# Substitutions in an antibody Fv against an HTH cro/C1-type protein

The target was a bacterial HTH cro/C1-type domain-containing protein.

Target sequence (residues cited without a prefix): MKNSIKVERARHDLTQEALAERLGVSRQTINSMEKGKYVPSTVLALKLADVFGVGVEALFALEESDWQKG

Starting Fv (heavy chain H: and light chain L:, each numbered sequentially): VH: EVQLVQSGAEVKKPGASVKVSCKASGYTFTDYGMHWVRQAPGQGLEWIGGIYLEADLTKYRQKFQGRVTMTADTSTSTVYMELSSLRSEDTAVYYCARSIGSPTPSSNVGDNAVWGQGTLVTVSS VL: DVQVTQSPSSLSASVGDRVTITCRSSQSLLRRFLGNQLSWYLHKPGKAPQLLIYEASNRASGVPDRFSGSGSGTDFTLTISSLQPEDFATYYCMQYYDWPFTFGQGTKVEIK

Structure prediction before any mutation:
């Protein structure tokens, strides 16, 4: 799954630590999501979209490999 | 101890290019973006654009699109702004800045807004 | 683009005066959970701009409490409760709601 979290943080001049604080998660959780090593829950994905003022599909996109993870 | 040190003043003719450097120290260079802001004589502050190292992205204000290029050298912790096809109205003091909007609300002192000292670029015939 | 407009363009004041500067945005700057994406800067000739207020109302580190910011959405105010000699400068609001970031035209505060 691809994400645009890094781009949206830059759009709002927001650090990983500041974003983590607003969402009530660790900075490591933000970093892992940005690197694609952690797929957020539906609730967390919706919170991210709400913080950035965009649709969830603007933040996250499926890849071909996501259809192969059974 | 976060510092941004810019290159010295430049005098250029119309049609030339200028490349201003901004050397960063005291923080993890690639974790932050760098903004460029200018002020022409008798005018207000104007955001030119930013290079966002953490996102591998550059963003320019539309009026500068096609004339400005922002780059970085991570080995020297230096950001560059090159402005081409110079005109007399490009005469200004140019500033680099890390974090131009909100510092983080936490107690992390490394997230404070930091500005370079400014670089005067004079464009005259 | 989001535009911000300051009022007044200039003012004359004496040491000890209360000074009020307004900033109006072409659209709301309020983001849920991020607050109002507006900052205030002080700028003196020959010096770099200095951040005074972020998120409309939060003083930056080291800024004296005579500086305060208020407002939400589209209308914002910077107040200097008792003007000091070092406060004679030009003040700018800046929105960081979205690219491109934009400054107000500035308010010059001069000695009466």

The structures and binding effects described here, however plausible, were computed rather than measured.

## CDR-L1, CDR-L3 and CDR-H1

After L:Leu34 to Gly and L:Trp99 to Tyr, predicted binding was reduced relative to the starting design. The leucine had rested against Leu14, Arg22 and Val51, and the tryptophan against Ala10 and Arg11. The variant could not be placed reliably on the target. Both substitutions removed nonpolar surface, a likely cause, but their shares could not be separated.

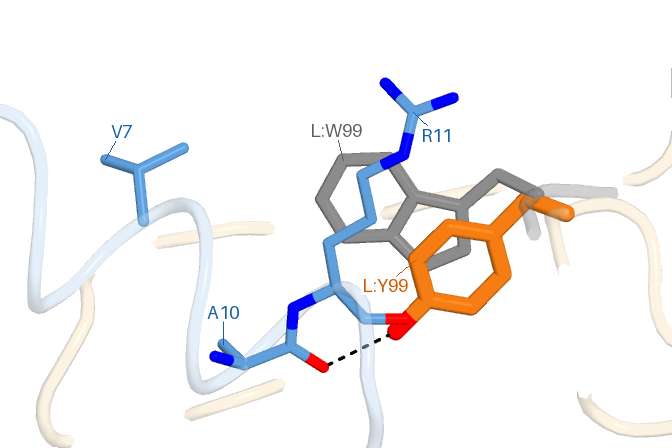
L:Trp99 to Tyr near Val7, Ala10 and Arg11, with the old side chain gray, the new one orange and target residues blue. Here and below, any dashes link polar atoms that lie close in one sampled model; the text goes by what most predictions agree on, which may be fewer bonds.

For H:Tyr32 to Phe in CDR-H1, the computed effect on binding was essentially null. The tyrosine had only grazed Thr15, and phenylalanine made no persistent contact, suggesting that the hydroxyl contributed little.

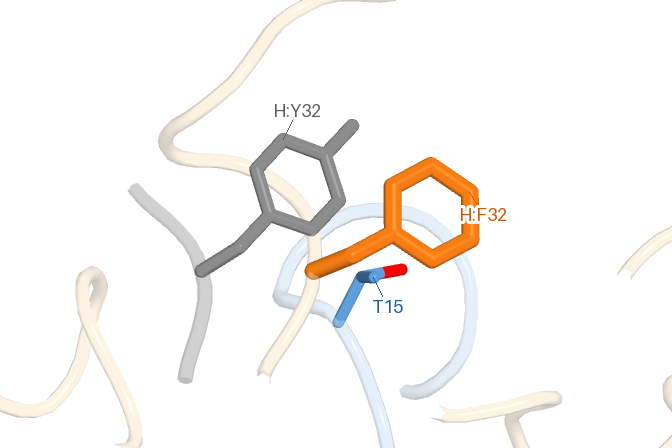
H:Tyr32 to Phe beside target Thr15.

The binder carrying L:Asp98 to Lys in CDR-L3 underperformed the starting design in predicted binding. Aspartate had lain against Arg11 and formed a salt bridge with it. No dependable bound structure emerged with lysine, probably because an attractive charge pair had become a repulsive one.

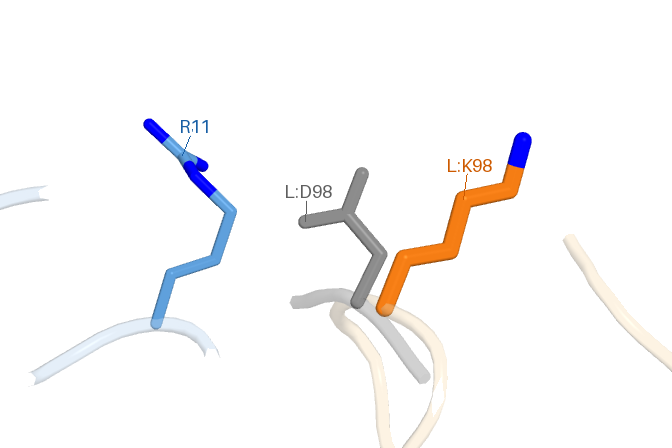
L:Asp98 to Lys beside target Arg11.

After L:Arg32 to His in CDR-L1, modelled binding was about unchanged. Histidine stayed against Asp50 and replaced the arginine's salt bridge with a hydrogen bond, apparently an adequate exchange. The starting design remained the best design so far.

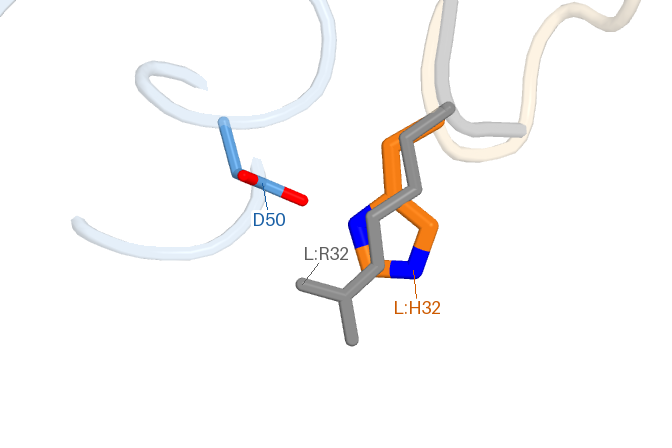
L:Arg32 to His beside target Asp50.

For L:Phe33 to Leu, the predicted effect on binding was favorable. Both residues contacted Val51 and made a backbone hydrogen bond to Arg22. Elsewhere, L:Leu34 gained its own backbone hydrogen bond to Arg22, and H:Glu54 a salt bridge with Arg9. The smaller nonpolar side chain may have let the Fv settle more closely, and it was carried forward.

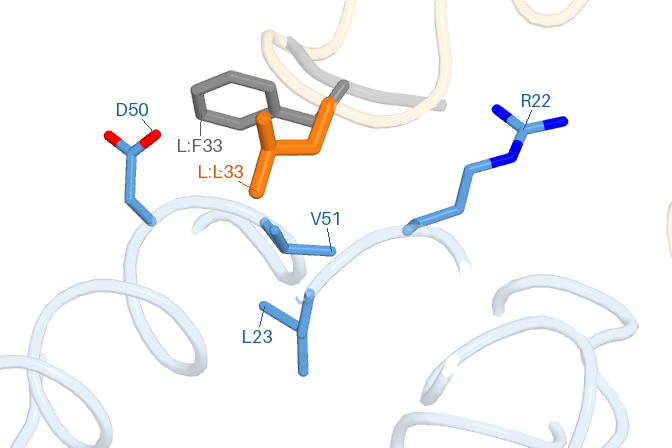
L:Phe33 to Leu among target Arg22, Leu23, Asp50 and Val51.

## The Asp13 loop and neighboring helices

The binder carrying H:Leu57 to Trp in CDR-H2 and H:Gly101 to Tyr in CDR-H3 fell far below the best design so far in predicted binding. The leucine had only brushed Val7 and Ala10, whereas the glycine backbone had hydrogen-bonded to Asp13. No reliable complex was obtained. Either bulky ring could have crowded the interface.

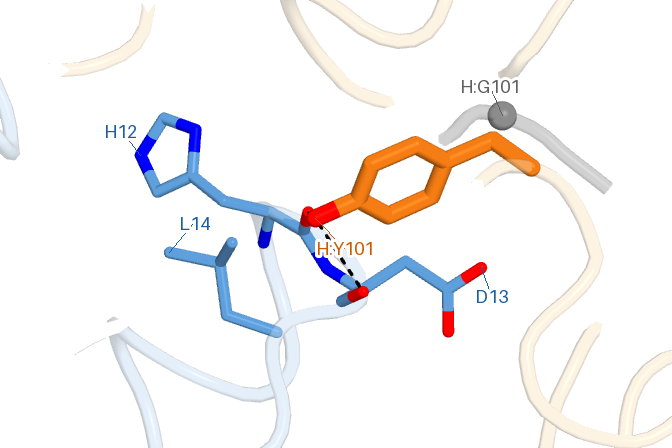
H:Gly101 to Tyr near target His12, Asp13 and Leu14.

After L:Arg31 to Gly in CDR-L1 and L:Phe101 to Tyr in CDR-L3, computed binding was roughly unchanged. Glycine gave up the arginine's packing against His12 and its hydrogen bonds to His12 and the Phe52 backbone. Tyrosine kept the ring's contact with Asp13 and added hydrogen bonding to the backbone of Ala10, Arg11 and Asp13.

Elsewhere, H:Asp31 gained a salt bridge with Arg27, H:Ser106 a hydrogen bond to Glu21 and L:Arg32 packing against Asp50, while L:Leu34 lost its packing against Arg22. Gains and losses may have cancelled, and neither substitution was kept.

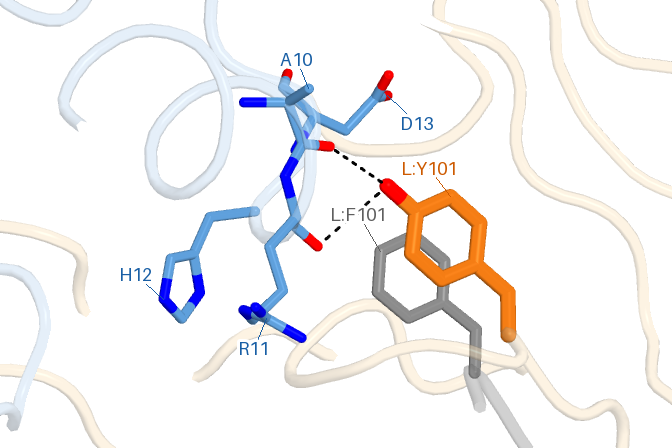
L:Phe101 to Tyr near target Ala10, Arg11, His12 and Asp13.

For H:Pro105 to Tyr in CDR-H3, the predicted effect on binding was unfavorable. Proline had sat against Ala18, whereas tyrosine lay against Glu21, a helical turn away, and H:Thr104 gained packing against Thr15. The surface over the small alanine may have suited a compact residue better.

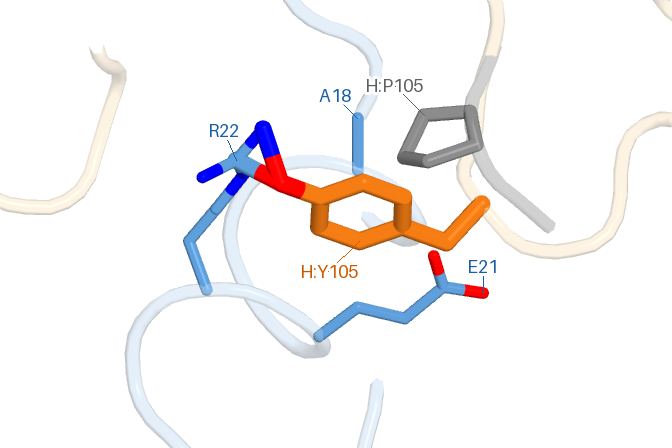
H:Pro105 to Tyr near target Ala18, Glu21 and Arg22.

The binder carrying H:Gly101 to Asp greatly underperformed the best design so far in modelled binding. Glycine's backbone had bonded to Asp13, but the variant had no trustworthy placement. A carboxylate here would probably repel Asp13. Since the variant with uncharged tyrosine also fared badly, limited room or a need for glycine's backbone geometry was plausible too.

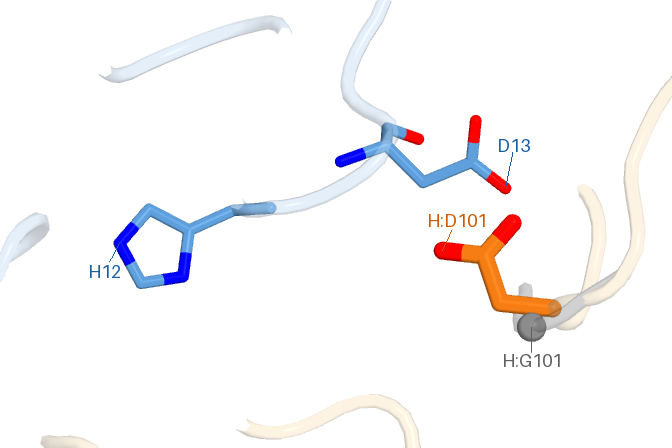
H:Gly101 to Asp beside target His12 and Asp13.

## The surface around Arg22 and Val51

After H:Pro105 to Leu and L:Leu33 to Tyr, predicted binding was sharply reduced. Proline had contacted Ala18, and leucine had engaged Val51 and Arg22, but the new contacts could not be modelled with confidence. Both positions had already done better with a smaller residue than with an aromatic one, so added bulk at either could have been responsible.

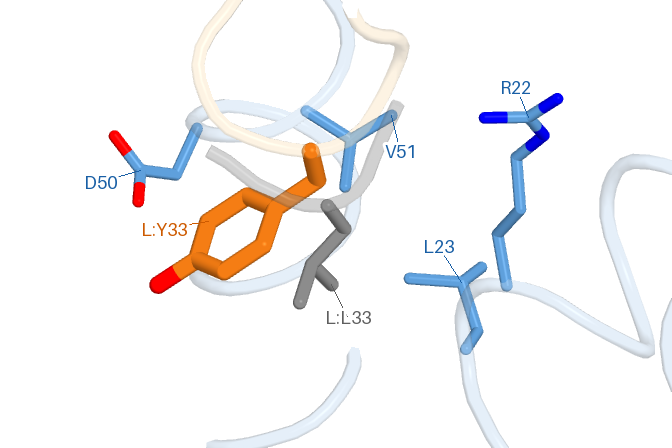
L:Leu33 to Tyr among target Arg22, Leu23, Asp50 and Val51.

For L:Leu33 to Glu, the computed effect on binding was unfavorable. The Val51 contact and the backbone hydrogen bond to Arg22 both persisted, so the contacts did not explain the decline. Placing a negative charge against nonpolar Val51 and near Asp50 may have been costly.

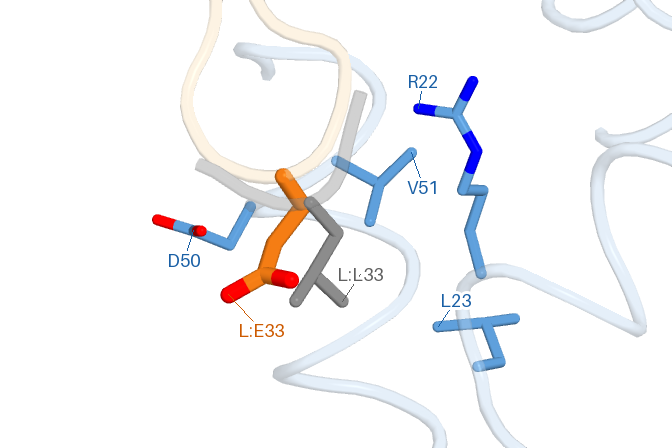
L:Leu33 to Glu among target Arg22, Leu23, Asp50 and Val51.

The binder carrying L:Leu34 to Ala trailed the best design so far by a wide margin in predicted binding. Leucine had spanned Leu14, Arg22 and Val51 while its backbone bonded to Arg22, and alanine yielded no reliable bound arrangement. A methyl group was probably too short to cover this patch, in keeping with the earlier variant containing glycine here.

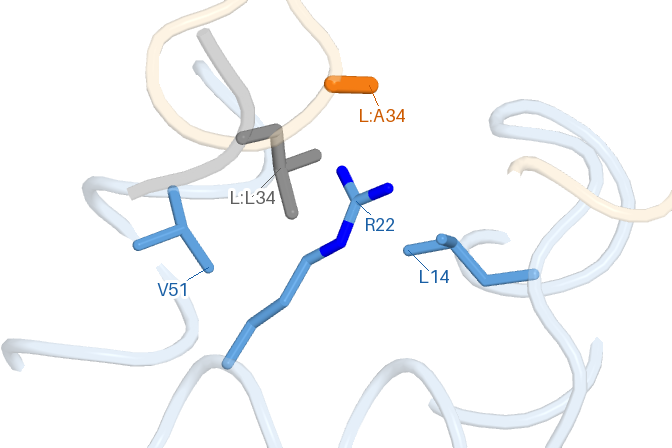
L:Leu34 to Ala facing target Leu14, Arg22 and Val51.

After H:Glu54 to Pro in CDR-H2 and L:Leu34 to Ile, modelled binding was reduced. Proline lost the salt bridge with Arg9 and only skimmed Lys6 and Arg9. Isoleucine still lay against Arg22 and Val51, but lacked the Leu14 contact and the backbone hydrogen bond to Arg22, perhaps because it branches closer to the main chain. Either substitution could have caused the decline.

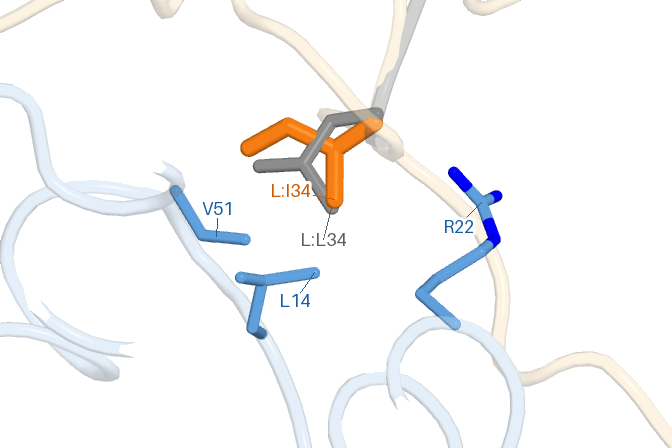
L:Leu34 to Ile facing target Leu14, Arg22 and Val51.

## CDR-H2, CDR-H3 and CDR-L1

For H:Tyr52 to Phe in CDR-H2 with H:Pro105 to Ser, the predicted effect on binding was about null. Phenylalanine preserved the ring's contact with Ala10, suggesting that the hydroxyl was dispensable. Serine left Ala18 and made only glancing contact with Glu21, while H:Thr104 gained packing against Thr15. A small replacement for proline thus appeared tolerable in this pairing, which was not retained.

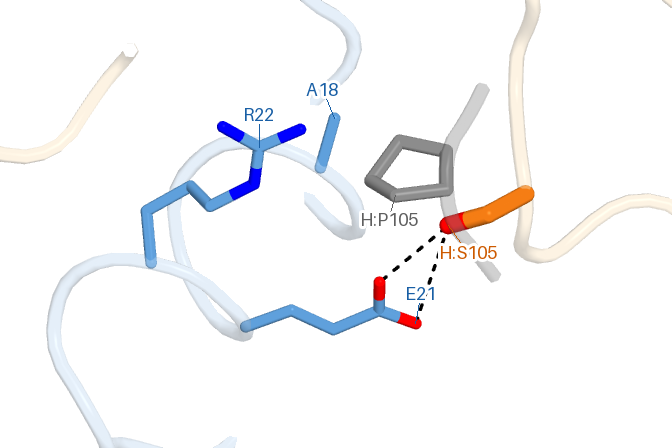
H:Pro105 to Ser near target Ala18, Glu21 and Arg22.

The binder carrying H:Glu54 to Asp outperformed the best design so far in predicted binding. Glutamate had paired with Arg9 but also lay near the like charge of Glu34. Aspartate, one methylene shorter, kept the salt bridge, added a backbone hydrogen bond to Arg9 and no longer approached Glu34, which probably relieved repulsion. H:Leu57 also settled against Val7 and Ala10, and H:Asp31 recovered a salt bridge with Arg27 seen in the starting design. The substitution was kept alongside L:Leu33.

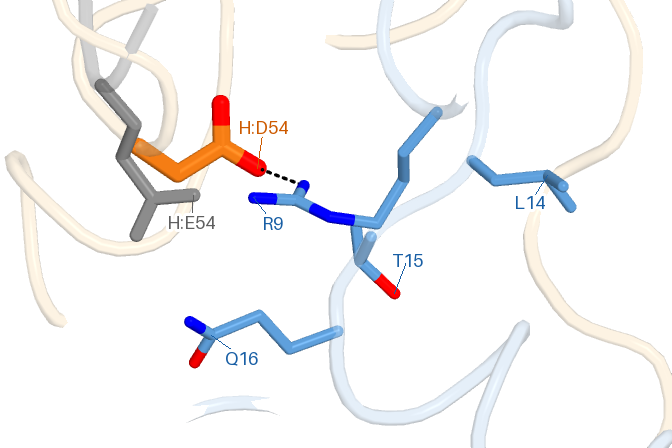
H:Glu54 to Asp with target Arg9, Leu14, Thr15 and Gln16.

After L:Arg31 to Met and L:Leu34 to Tyr, predicted binding was greatly improved. Methionine gave up the arginine's hydrogen bonds to His12 and the Phe52 backbone, but extended its packing from His12 to Val51 and Phe52. Tyrosine still covered Leu14, Arg22 and Val51 and also reached Leu19, hydrogen-bonding to that residue's backbone, although the backbone bond to Arg22 was lost.

Further contacts appeared between H:Pro105 and Glu17, L:Leu33 and Arg22, and L:Trp99 and Val7. Fuller coverage of the nonpolar patch was a likely explanation, though neither substitution was tested alone. Both were kept.

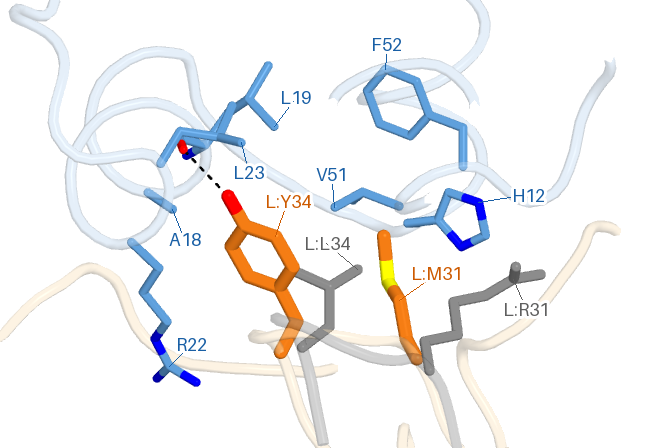
L:Leu34 to Tyr and L:Arg31 to Met among target His12, Ala18, Leu19, Arg22, Leu23, Val51 and Phe52.

## The interface as a whole

The best design overall combined H:Glu54 to Asp, L:Arg31 to Met, L:Phe33 to Leu and L:Leu34 to Tyr. Its predicted binding was far better than that of the starting design, and its interface was modelled with confidence.

Final Fv: VH: EVQLVQSGAEVKKPGASVKVSCKASGYTFTDYGMHWVRQAPGQGLEWIGGIYLDADLTKYRQKFQGRVTMTADTSTSTVYMELSSLRSEDTAVYYCARSIGSPTPSSNVGDNAVWGQGTLVTVSS VL: DVQVTQSPSSLSASVGDRVTITCRSSQSLLMRLYGNQLSWYLHKPGKAPQLLIYEASNRASGVPDRFSGSGSGTDFTLTISSLQPEDFATYYCMQYYDWPFTFGQGTKVEIK

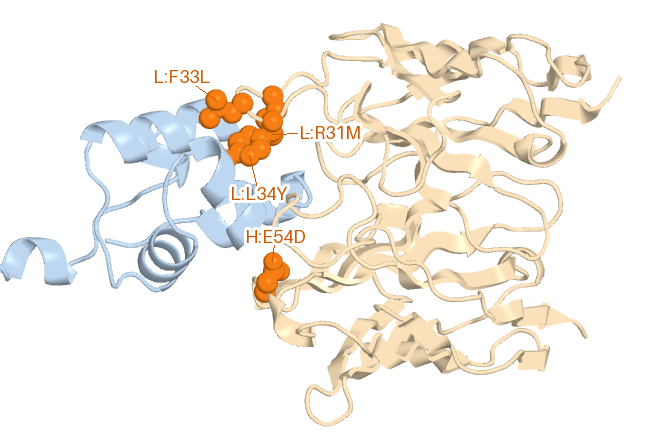
The final complex, with the target pale blue, the binder pale orange and side chains that differ from the start as orange spheres.

The predictions favored a largely nonpolar CDR-L1 surface over Leu14, Leu19, Val51 and Phe52. This meant leucine at L:33 and a large residue at L:34, with the best result from L:Tyr34 paired with L:Met31. They also favored acidic partners for the target's arginines: H:Asp54 for Arg9 and L:Asp98 for Arg11. The salt bridges from H:Asp31 to Arg27 and L:Glu55 to Arg22 followed that pattern but were not tested by substitution.

In the final model, Asp13 was held by H:His35 and the backbones of H:Ile100 and H:Gly101. The aromatic rings of H:Tyr52, L:Trp99 and L:Phe101 covered the surface around Ala10 and Arg11, and compact H:Pro105 lay over Ala18.

The predictions argued against replacing H:Gly101, shortening the side chain at L:34, reversing the charge at L:98, putting an acidic or aromatic residue at L:33, or placing a bulky one at H:105.